Side-chain changes in a nanobody modelled against a DUF262 domain-containing protein

The target was a DUF262 domain-containing protein from a Spirochaetota bacterium.

Target sequence: MSQNKQLNRIKWKYVQKVNIPTNVKNFLWDEDTVAPLEKLILRVLQYGNFDQIKYIYSTYPEETTDIINRYSDIRRGVKFWIVYWNKLHGHKYH

Starting nanobody (the binder, numbered sequentially along its chain): QVQLQESGGGLVQPGGSLRLSCAASGTTLSDNNNGWYRQAPGKERELVASIRITGVTLYAESVEGRFTISRDNVKNTLYLQMNSLKPEDTAMYYCRDSSTNSWGQGTQVTVSS

A model of the two together, with the target as the first chain:
């Protein structure tokens, strides 16, 4: 049986619904007031400015670190900042 | 050194309530992300509730609406208020400070008729 990758659904690892912070709501145009946590983090990593990304990392450092390791299309600058912040905190999020 | 000391576990009937406490020393809980985890026999440890440095709270779907995490910054103590307890909530409950990756020794919660 062949697999059709065009029919794959996005499956979130962090499925819990969290409130969308007001300053990033425009990145989640397809949600109302809450979003799956993994989706929120991805959209902020994809579209956010430095301060927005710093907020998401501070709130969800372990989840953000896991996400940058699982997705190959994270902006290189963003990935390097997350790795750098992890080093500053001495691996305490492992 | 960081120490986390859980208390408040016990035997309770279904529908009952318990309040768990986690007293911390060697770290300031309000500066870190904190959480309660639980492990039932033969199962993996799972997140129950977390309070983040930014004030955001997270809950496992199975406890949403029944459990409330809170923190008293004066006492440097993390709490878990558990209402409407069910037999499936039976587990060893652990306090965790994620910034230091520190764990308490656990407190047993048993929900049985």
């Amino acid at each position: 049986m062949s697999q059709n990758k065009q029919l794959n659904r996005i499956k979130w690892k962090y499925v819990q619904k969290v409130n969308i912070p007001t300053n990033v709501k425009n990145f989640l145009w397809d949600e109302d007031t809450v979003a799956p946590l993994e989706k929120l983090i991805l959209r902020v990593l994809q579209y956010g400015n430095f301060d927005q990304i710093k907020y998401i990392y501070s709130t969800y450092p372990e989840e953000t670190t896991d996400i940058i390791n699982r997705y190959s299309d994270i902006r290189r600058g963003v990935k390097f900042w997350i790795v750098y912040w992890n080093k500053l905190h001495g691996h305490k999020y492992h | 050194q960081v120490q986390l000391q859980e208390s408040g576990g016990g035997l309770v009937q279904p529908g009952g309530s318990l309040r768990l406490s986690c007293a911390a020393s060697g770290t300031t809980l309000s500066d870190n992300n904190n959480g309660w985890y639980r492990q039932a026999p033969g199962k993996e440890r799972e997140l129950v509730a977390s309070i983040r440095i930014t004030g955001v709270t997270l809950y496992a779907e199975s406890v949403e609406g029944r459990f409330t995490i809170s923190r008293d910054n004066v006492k440097n103590t993390l709490y878990l208020q558990m209402n409407s307890l069910k037999p499936e909530d039976t587990a060893m409950y652990y306090c965790r400070d994620s910034s230091t990756n520190s764990w308490g020794q656990g407190t047993q919660v048993t929900v049985s008729s």

All structures and effects were derived from computed predictions, and none was measured.

Mutant 1. Leu58→Val was made in the starting binder, which served as the first template, or best design so far. Leu58, in CDR2, packed against target Tyr60. The mutant was predicted to hold the target more loosely than the template did, and was set aside. No reliable binding pose emerged. Valine is shorter and branches closer to the backbone, so it may not have reached the aromatic ring.

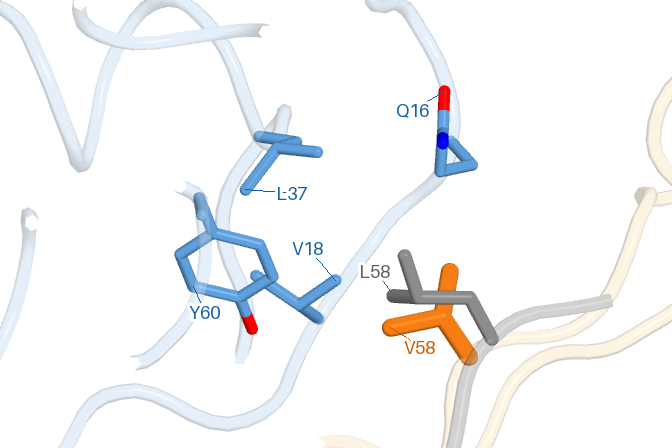
Leu58→Val near target Gln16, Val18, Leu37 and Tyr60, with the old side chain in gray, the new one in orange and target residues in blue. In every panel, a dashed line is a polar contact in that particular model; a bond that most other predictions lack is treated as absent in the text.

Mutant 2. Thr54→His + Tyr59→Arg altered CDR2. Thr54 packed against target Tyr55 and Thr59 and hydrogen-bonded to the latter, while Tyr59 grazed target Gln16. The predicted outcome for binding was a gain, and this mutant became the template. The pose shifted: His54 packed against Tyr55 and Thr59, and the backbones of binder Arg59 and Thr57 hydrogen-bonded to Gln16. Binder Ile53 gained contact with Thr59, and binder Val56 moved from Thr59 to target Tyr60. The reseated loop may explain the gain, which could not be assigned to either change alone.

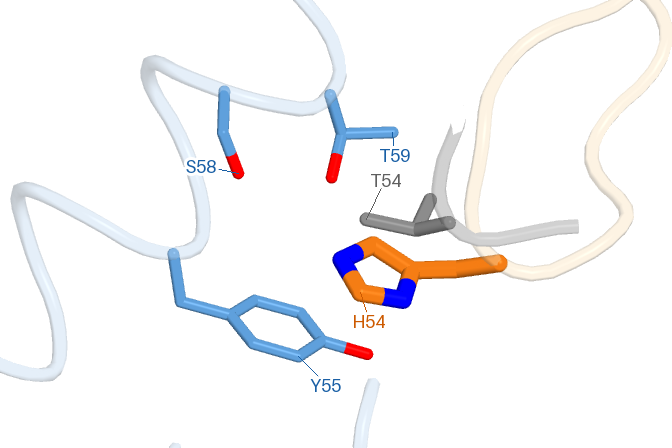
Thr54→His with target Tyr55, Ser58 and Thr59.

Mutant 3. Ser98→Gly removed a CDR3 side chain from a residue that hydrogen-bonded to target Glu62. Relative to the template, the change was predicted to disfavor complex formation, and it was dropped. Gly98 only brushed target Lys92, and the salt bridge from binder Arg96 to Glu62 was also lost. Glycine may have left the loop too flexible to keep Arg96 in place.

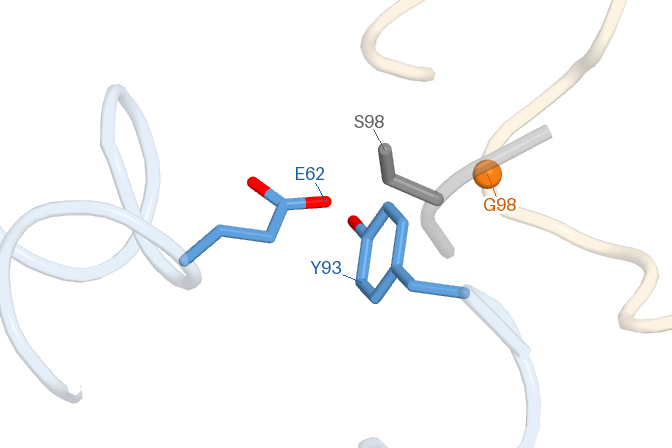
Ser98→Gly with target Glu62 and Tyr93.

Mutant 4. Ser98→Leu replaced the same hydrogen-bonding partner of target Glu62 with a hydrophobic residue. Set against the template, this mutant was a stronger predicted binder, and it was carried forward. Leu98 made only slight contact with Glu62, but the Arg96 salt bridge survived and binder Val56 regained its packing on target Thr59. The serine hydrogen bond was thus dispensable. Leucine may have steadied the loop where glycine could not, although its own contacts did not explain the gain.

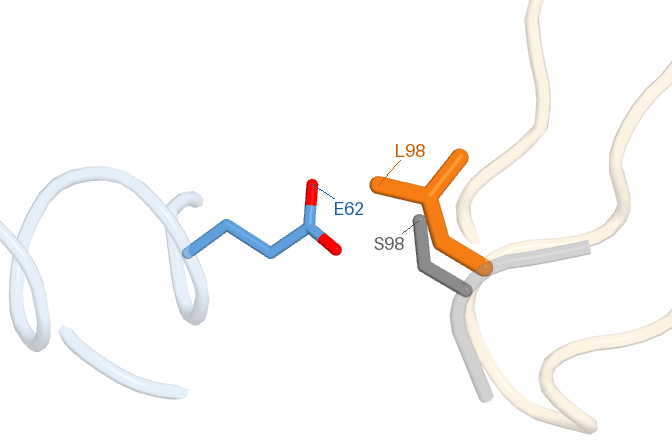
Ser98→Leu with target Glu62.

Mutant 5. Ile53→Asp introduced a negative charge at a CDR2 position that packed against target Ser58 and Thr59. Engagement with the target was predicted to be severely impaired, and the template was retained. The complex could not be modelled with confidence. Aspartate probably offered too little nonpolar surface to this helical patch, and burying a carboxylate without a compensating charge is generally costly.

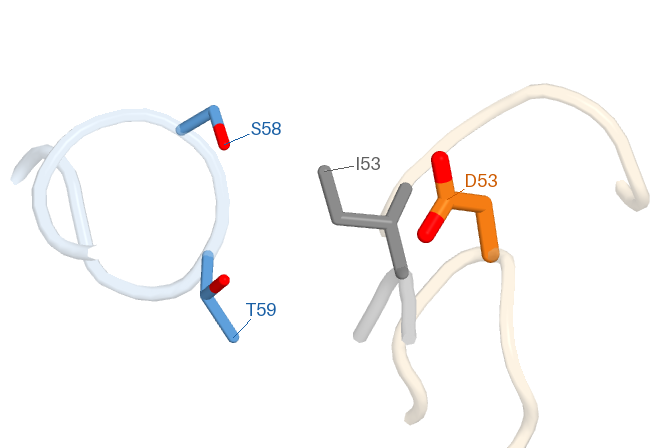
Ile53→Asp overlaid on the template's pose, with target Ser58 and Thr59.

Mutant 6. Arg52→Asn + Arg59→Lys replaced two CDR2 arginines. Arg52 hydrogen-bonded to the backbone of target Thr59 and formed a salt bridge with target Glu63, whereas Arg59 by now only skimmed target Gln16. The modelled mutant held the target far more loosely than the template did, and was discarded. It had no dependable pose. Asparagine lacks the reach and charge of arginine, making position 52 the likelier cause, but the two changes were not separated.

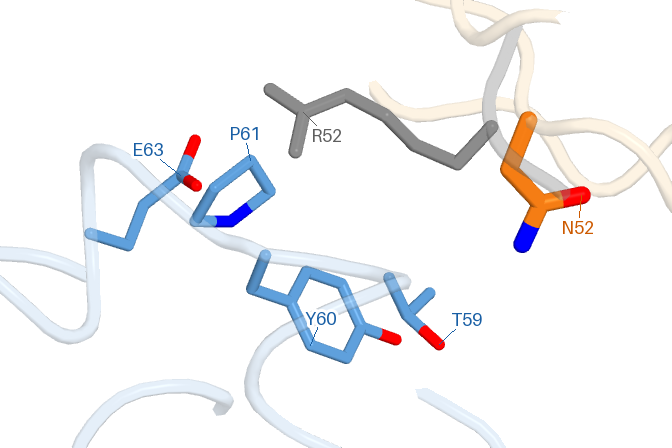
Arg52→Asn overlaid on the template's pose, with target Thr59, Tyr60, Pro61 and Glu63.

Mutant 7. Asn33→Tyr enlarged a CDR1 residue that hydrogen-bonded to the backbone of target Ser58. With the template as the point of comparison, the predicted outcome was a large loss of binding, so Asn33 was kept. No convincing arrangement of the complex was found. A residue this close to the target's main chain probably had little room for a long aromatic side chain.

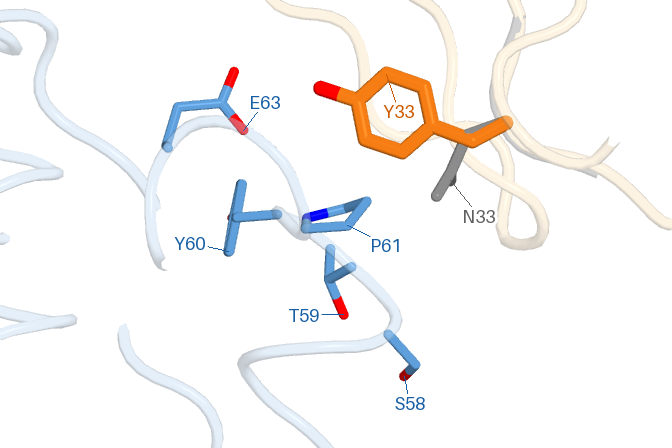
Asn33→Tyr overlaid on the template's pose, with target Ser58, Thr59, Tyr60, Pro61 and Glu63.

Mutant 8. Arg52→Val changed only the arginine that linked the backbone of target Thr59 with the side chain of target Glu63. It was predicted to strongly disfavor complex formation and was not adopted. The pose was again uncertain. A valine side chain can supply neither a hydrogen bond nor a salt bridge, and the result suggested that losing Arg52 could have been enough to account for mutant 6.

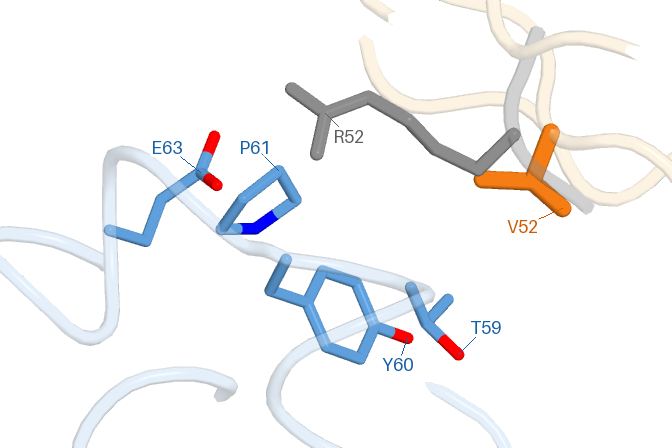
Arg52→Val overlaid on the template's pose, with target Thr59, Tyr60, Pro61 and Glu63.

Mutant 9. Ser99→Asp added a negative charge to CDR3, where the serine lay in marginal contact with target His89. The mutant was computed to be a stronger binder than the template and replaced it. Asp99 lightly touched target Pro61 and Tyr93, which did little to explain the gain. Attraction to nearby target Lys92 may have contributed, although no salt bridge was seen.

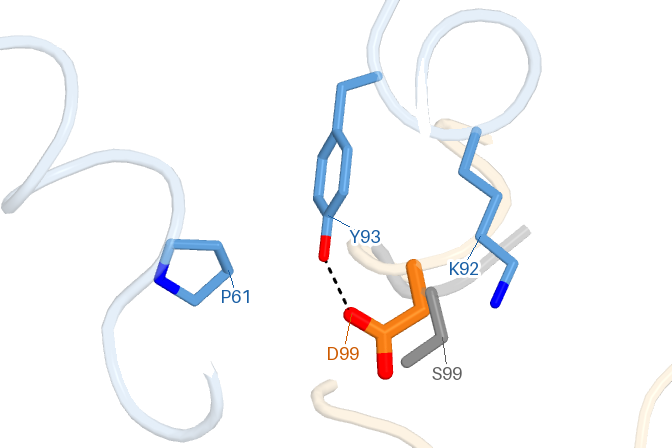
Ser99→Asp with target Pro61, Lys92 and Tyr93.

Mutant 10. Leu58→Thr put a small polar residue in place of the CDR2 leucine, which now packed against target Leu37 as well as Tyr60. Predicted engagement with the target was greatly impaired, and the template stood. No trustworthy pose was obtained. Threonine has the short, branched shape of valine and adds a hydroxyl, so both results suggested that this hydrophobic patch needed the reach of leucine.

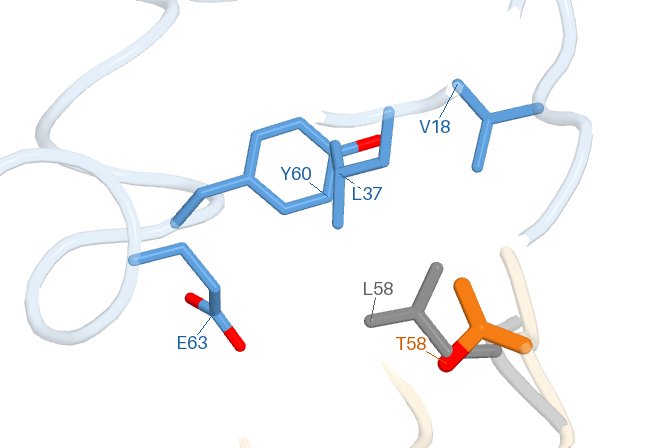
Leu58→Thr overlaid on the template's pose, with target Val18, Leu37, Tyr60 and Glu63.

Mutant 11. Asn33→His placed an imidazole ring at the CDR1 position that hydrogen-bonded to the backbone of target Ser58. The binder was then expected to hold the target more loosely than the template did, and the change was dropped. His33 preserved the hydrogen bond and added packing on target Pro61, but binder Ile53 lost its contact with target Thr59. The ring may have nudged CDR2 out of place, a milder form of the crowding inferred for tyrosine.

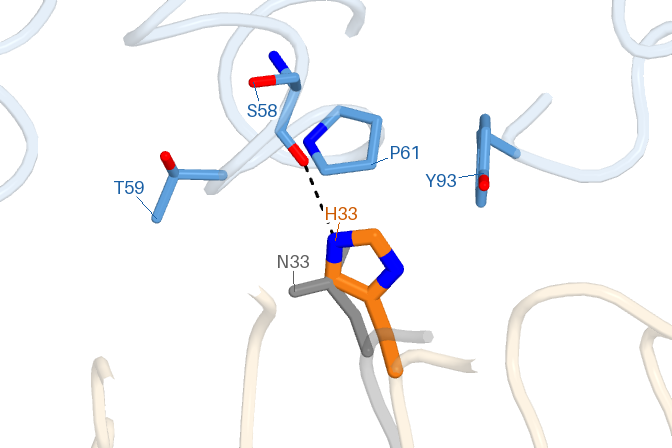
Asn33→His with target Ser58, Thr59, Pro61 and Tyr93.

Mutant 12. His54→Ile + Val56→Ile made CDR2 more hydrophobic. In the template, His54 packed against target Tyr55 and hydrogen-bonded to target Thr59, and Val56 packed against Thr59 and target Tyr60. The computed outcome for binding was a heavy loss, and neither change was kept. The mutant could not be placed reliably on the target. Ile54 lacked the side-chain hydrogen bonding available to threonine and histidine, and Ile56 may have crowded its neighbors, but their effects could not be told apart.

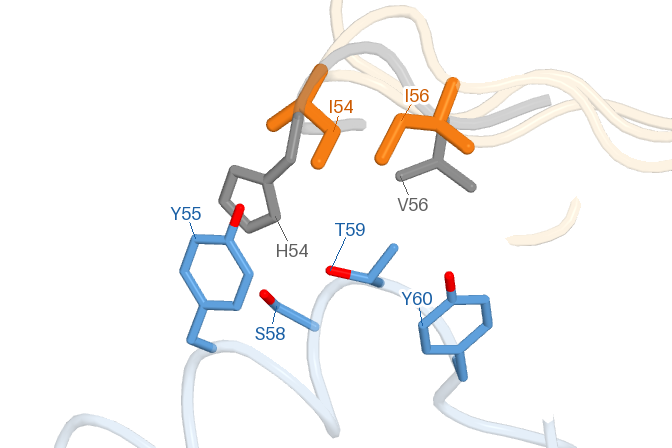
His54→Ile + Val56→Ile overlaid on the template's pose, with target Tyr55, Ser58, Thr59 and Tyr60.

Mutant 13. Arg52→Phe set an aromatic ring where arginine bonded to target Glu63 and the backbone of target Thr59. Relative to the template, the change was predicted to disfavor complex formation markedly, and Arg52 stayed. No well-supported pose resulted. Since bulky phenylalanine fared poorly just as small valine had, charge and hydrogen bonding seemed to matter here more than volume alone.

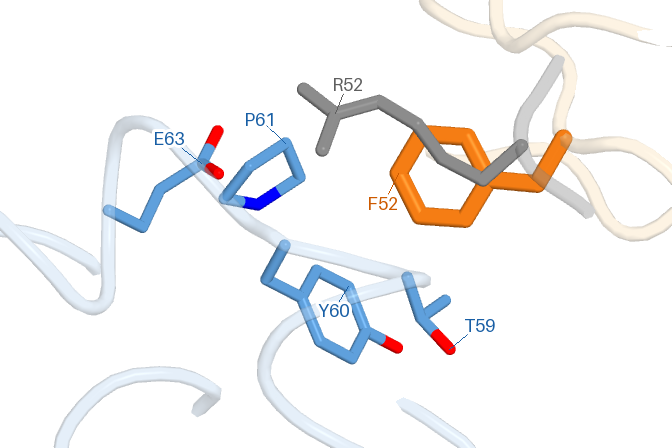
Arg52→Phe overlaid on the template's pose, with target Thr59, Tyr60, Pro61 and Glu63.

Mutant 14. Thr100→Asn exchanged one polar residue for another at a CDR3 position with no persistent target contact. The mutant was predicted to be a roughly equivalent binder, and the template was left unchanged. Asn100 likewise found no stable partner, so the position probably contributed little to the interface.

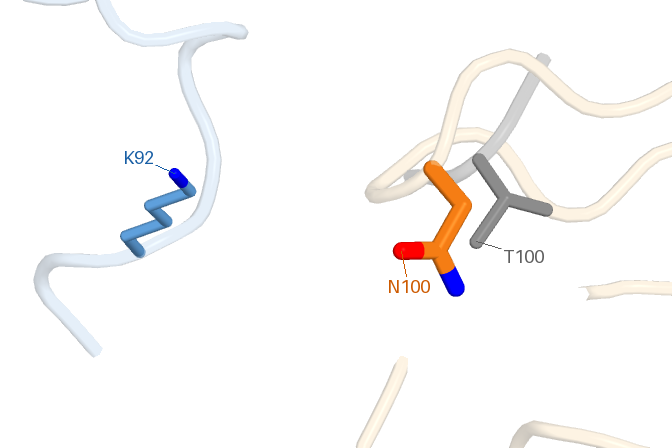
Thr100→Asn with target Lys92.

Mutant 15. Val56→Tyr + Leu98→Ile altered both CDR2 and CDR3. Val56 packed against target Thr59 and Tyr60, while Leu98 just reached target Glu62 and Tyr93. Engagement with the target was expected to be badly impaired, and the pair was discarded. The pose could not be established with confidence. Tyrosine may have overfilled the space at position 56, consistent with mutant 12, though neither mutant isolated that position and isoleucine could also have disturbed CDR3.

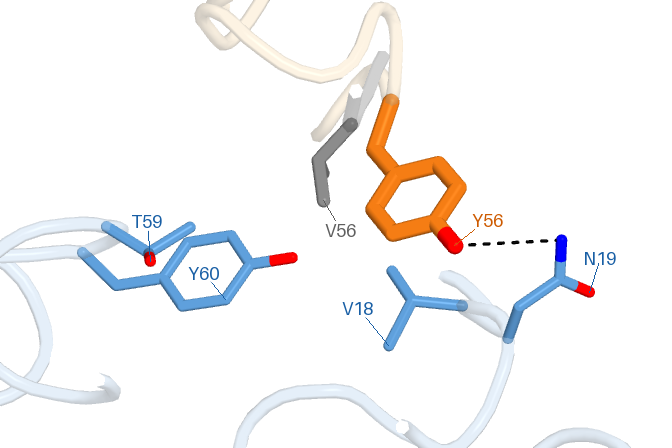
Val56→Tyr with target Val18, Asn19, Thr59 and Tyr60.

Mutant 16. Ile53→Ser + Leu58→Val shortened two hydrophobic CDR2 side chains. Ile53 packed against target Ser58 and Thr59, and Leu58 against target Leu37 and Tyr60. The mutant was predicted to hold the target far more loosely than the template did, and was not taken forward. It gave no credible pose. Nonpolar packing was probably weakened at both sites, but Val58 had been unfavorable alone in the starting binder, leaving the share due to Ser53 unknown.

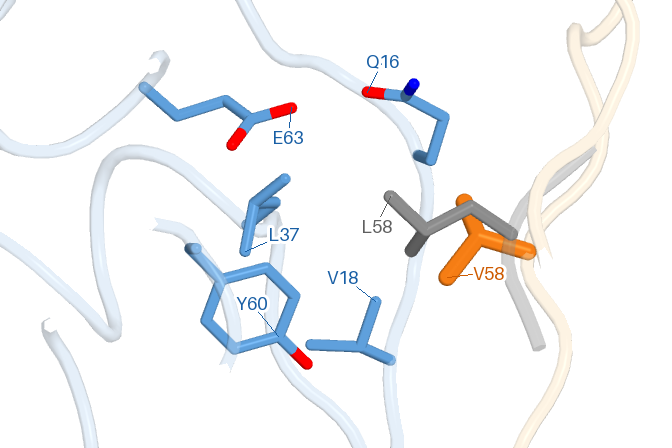
Leu58→Val overlaid on the template's pose, with target Gln16, Val18, Leu37, Tyr60 and Glu63.

The best design was mutant 9, carrying Thr54→His + Tyr59→Arg + Ser98→Leu + Ser99→Asp. It was predicted to bind far better than the starting nanobody, with moderate confidence in the modelled interface.

Final sequence: QVQLQESGGGLVQPGGSLRLSCAASGTTLSDNNNGWYRQAPGKERELVASIRIHGVTLRAESVEGRFTISRDNVKNTLYLQMNSLKPEDTAMYYCRDLDTNSWGQGTQVTVSS

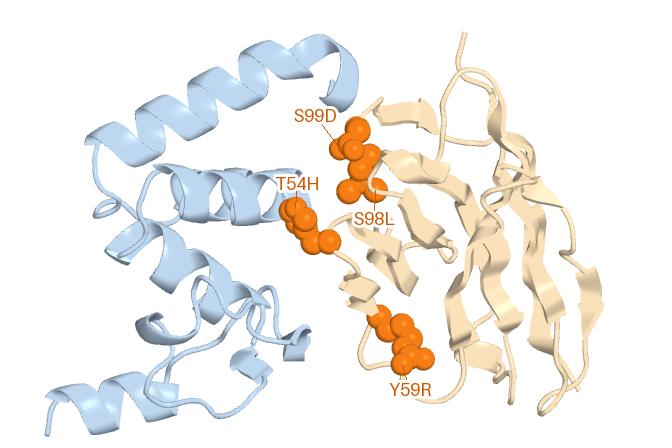
The whole final complex, with the target in pale blue, the binder in pale orange and side chains that differ from the start as orange spheres.

The predictions favored a binder whose CDR2 fitted closely against the target segment from Tyr55 to Glu63. At binder position 52, they favored arginine, which reached both target Glu63 and the backbone of target Thr59. Hydrophobic packing came from binder Ile53 on target Ser58 and Thr59, Val56 on target Thr59 and Tyr60, and Leu58 on target Leu37 and Tyr60. Binder His54 combined packing on target Tyr55 with a hydrogen bond to Thr59, although it was introduced only together with Arg59. In CDR1, compact Asn33 suited the backbone of target Ser58.

In CDR3, the favored designs kept the salt bridge from Arg96 to target Glu62, with leucine at 98 and aspartate at 99 despite their slight contacts. Binder Asn101 packed against and hydrogen-bonded to the backbone of target Tyr93 and His94, and framework Glu61 packed against target Val15, but neither was varied. Position 100 accepted either threonine or asparagine.

The predictions argued against uncharged replacements for binder Arg52, aspartate at 53, shorter side chains at 58, rings at 33 and glycine at 98. Larger residues at 56 and isoleucine at 54 also appeared best avoided, though that evidence came only from paired changes.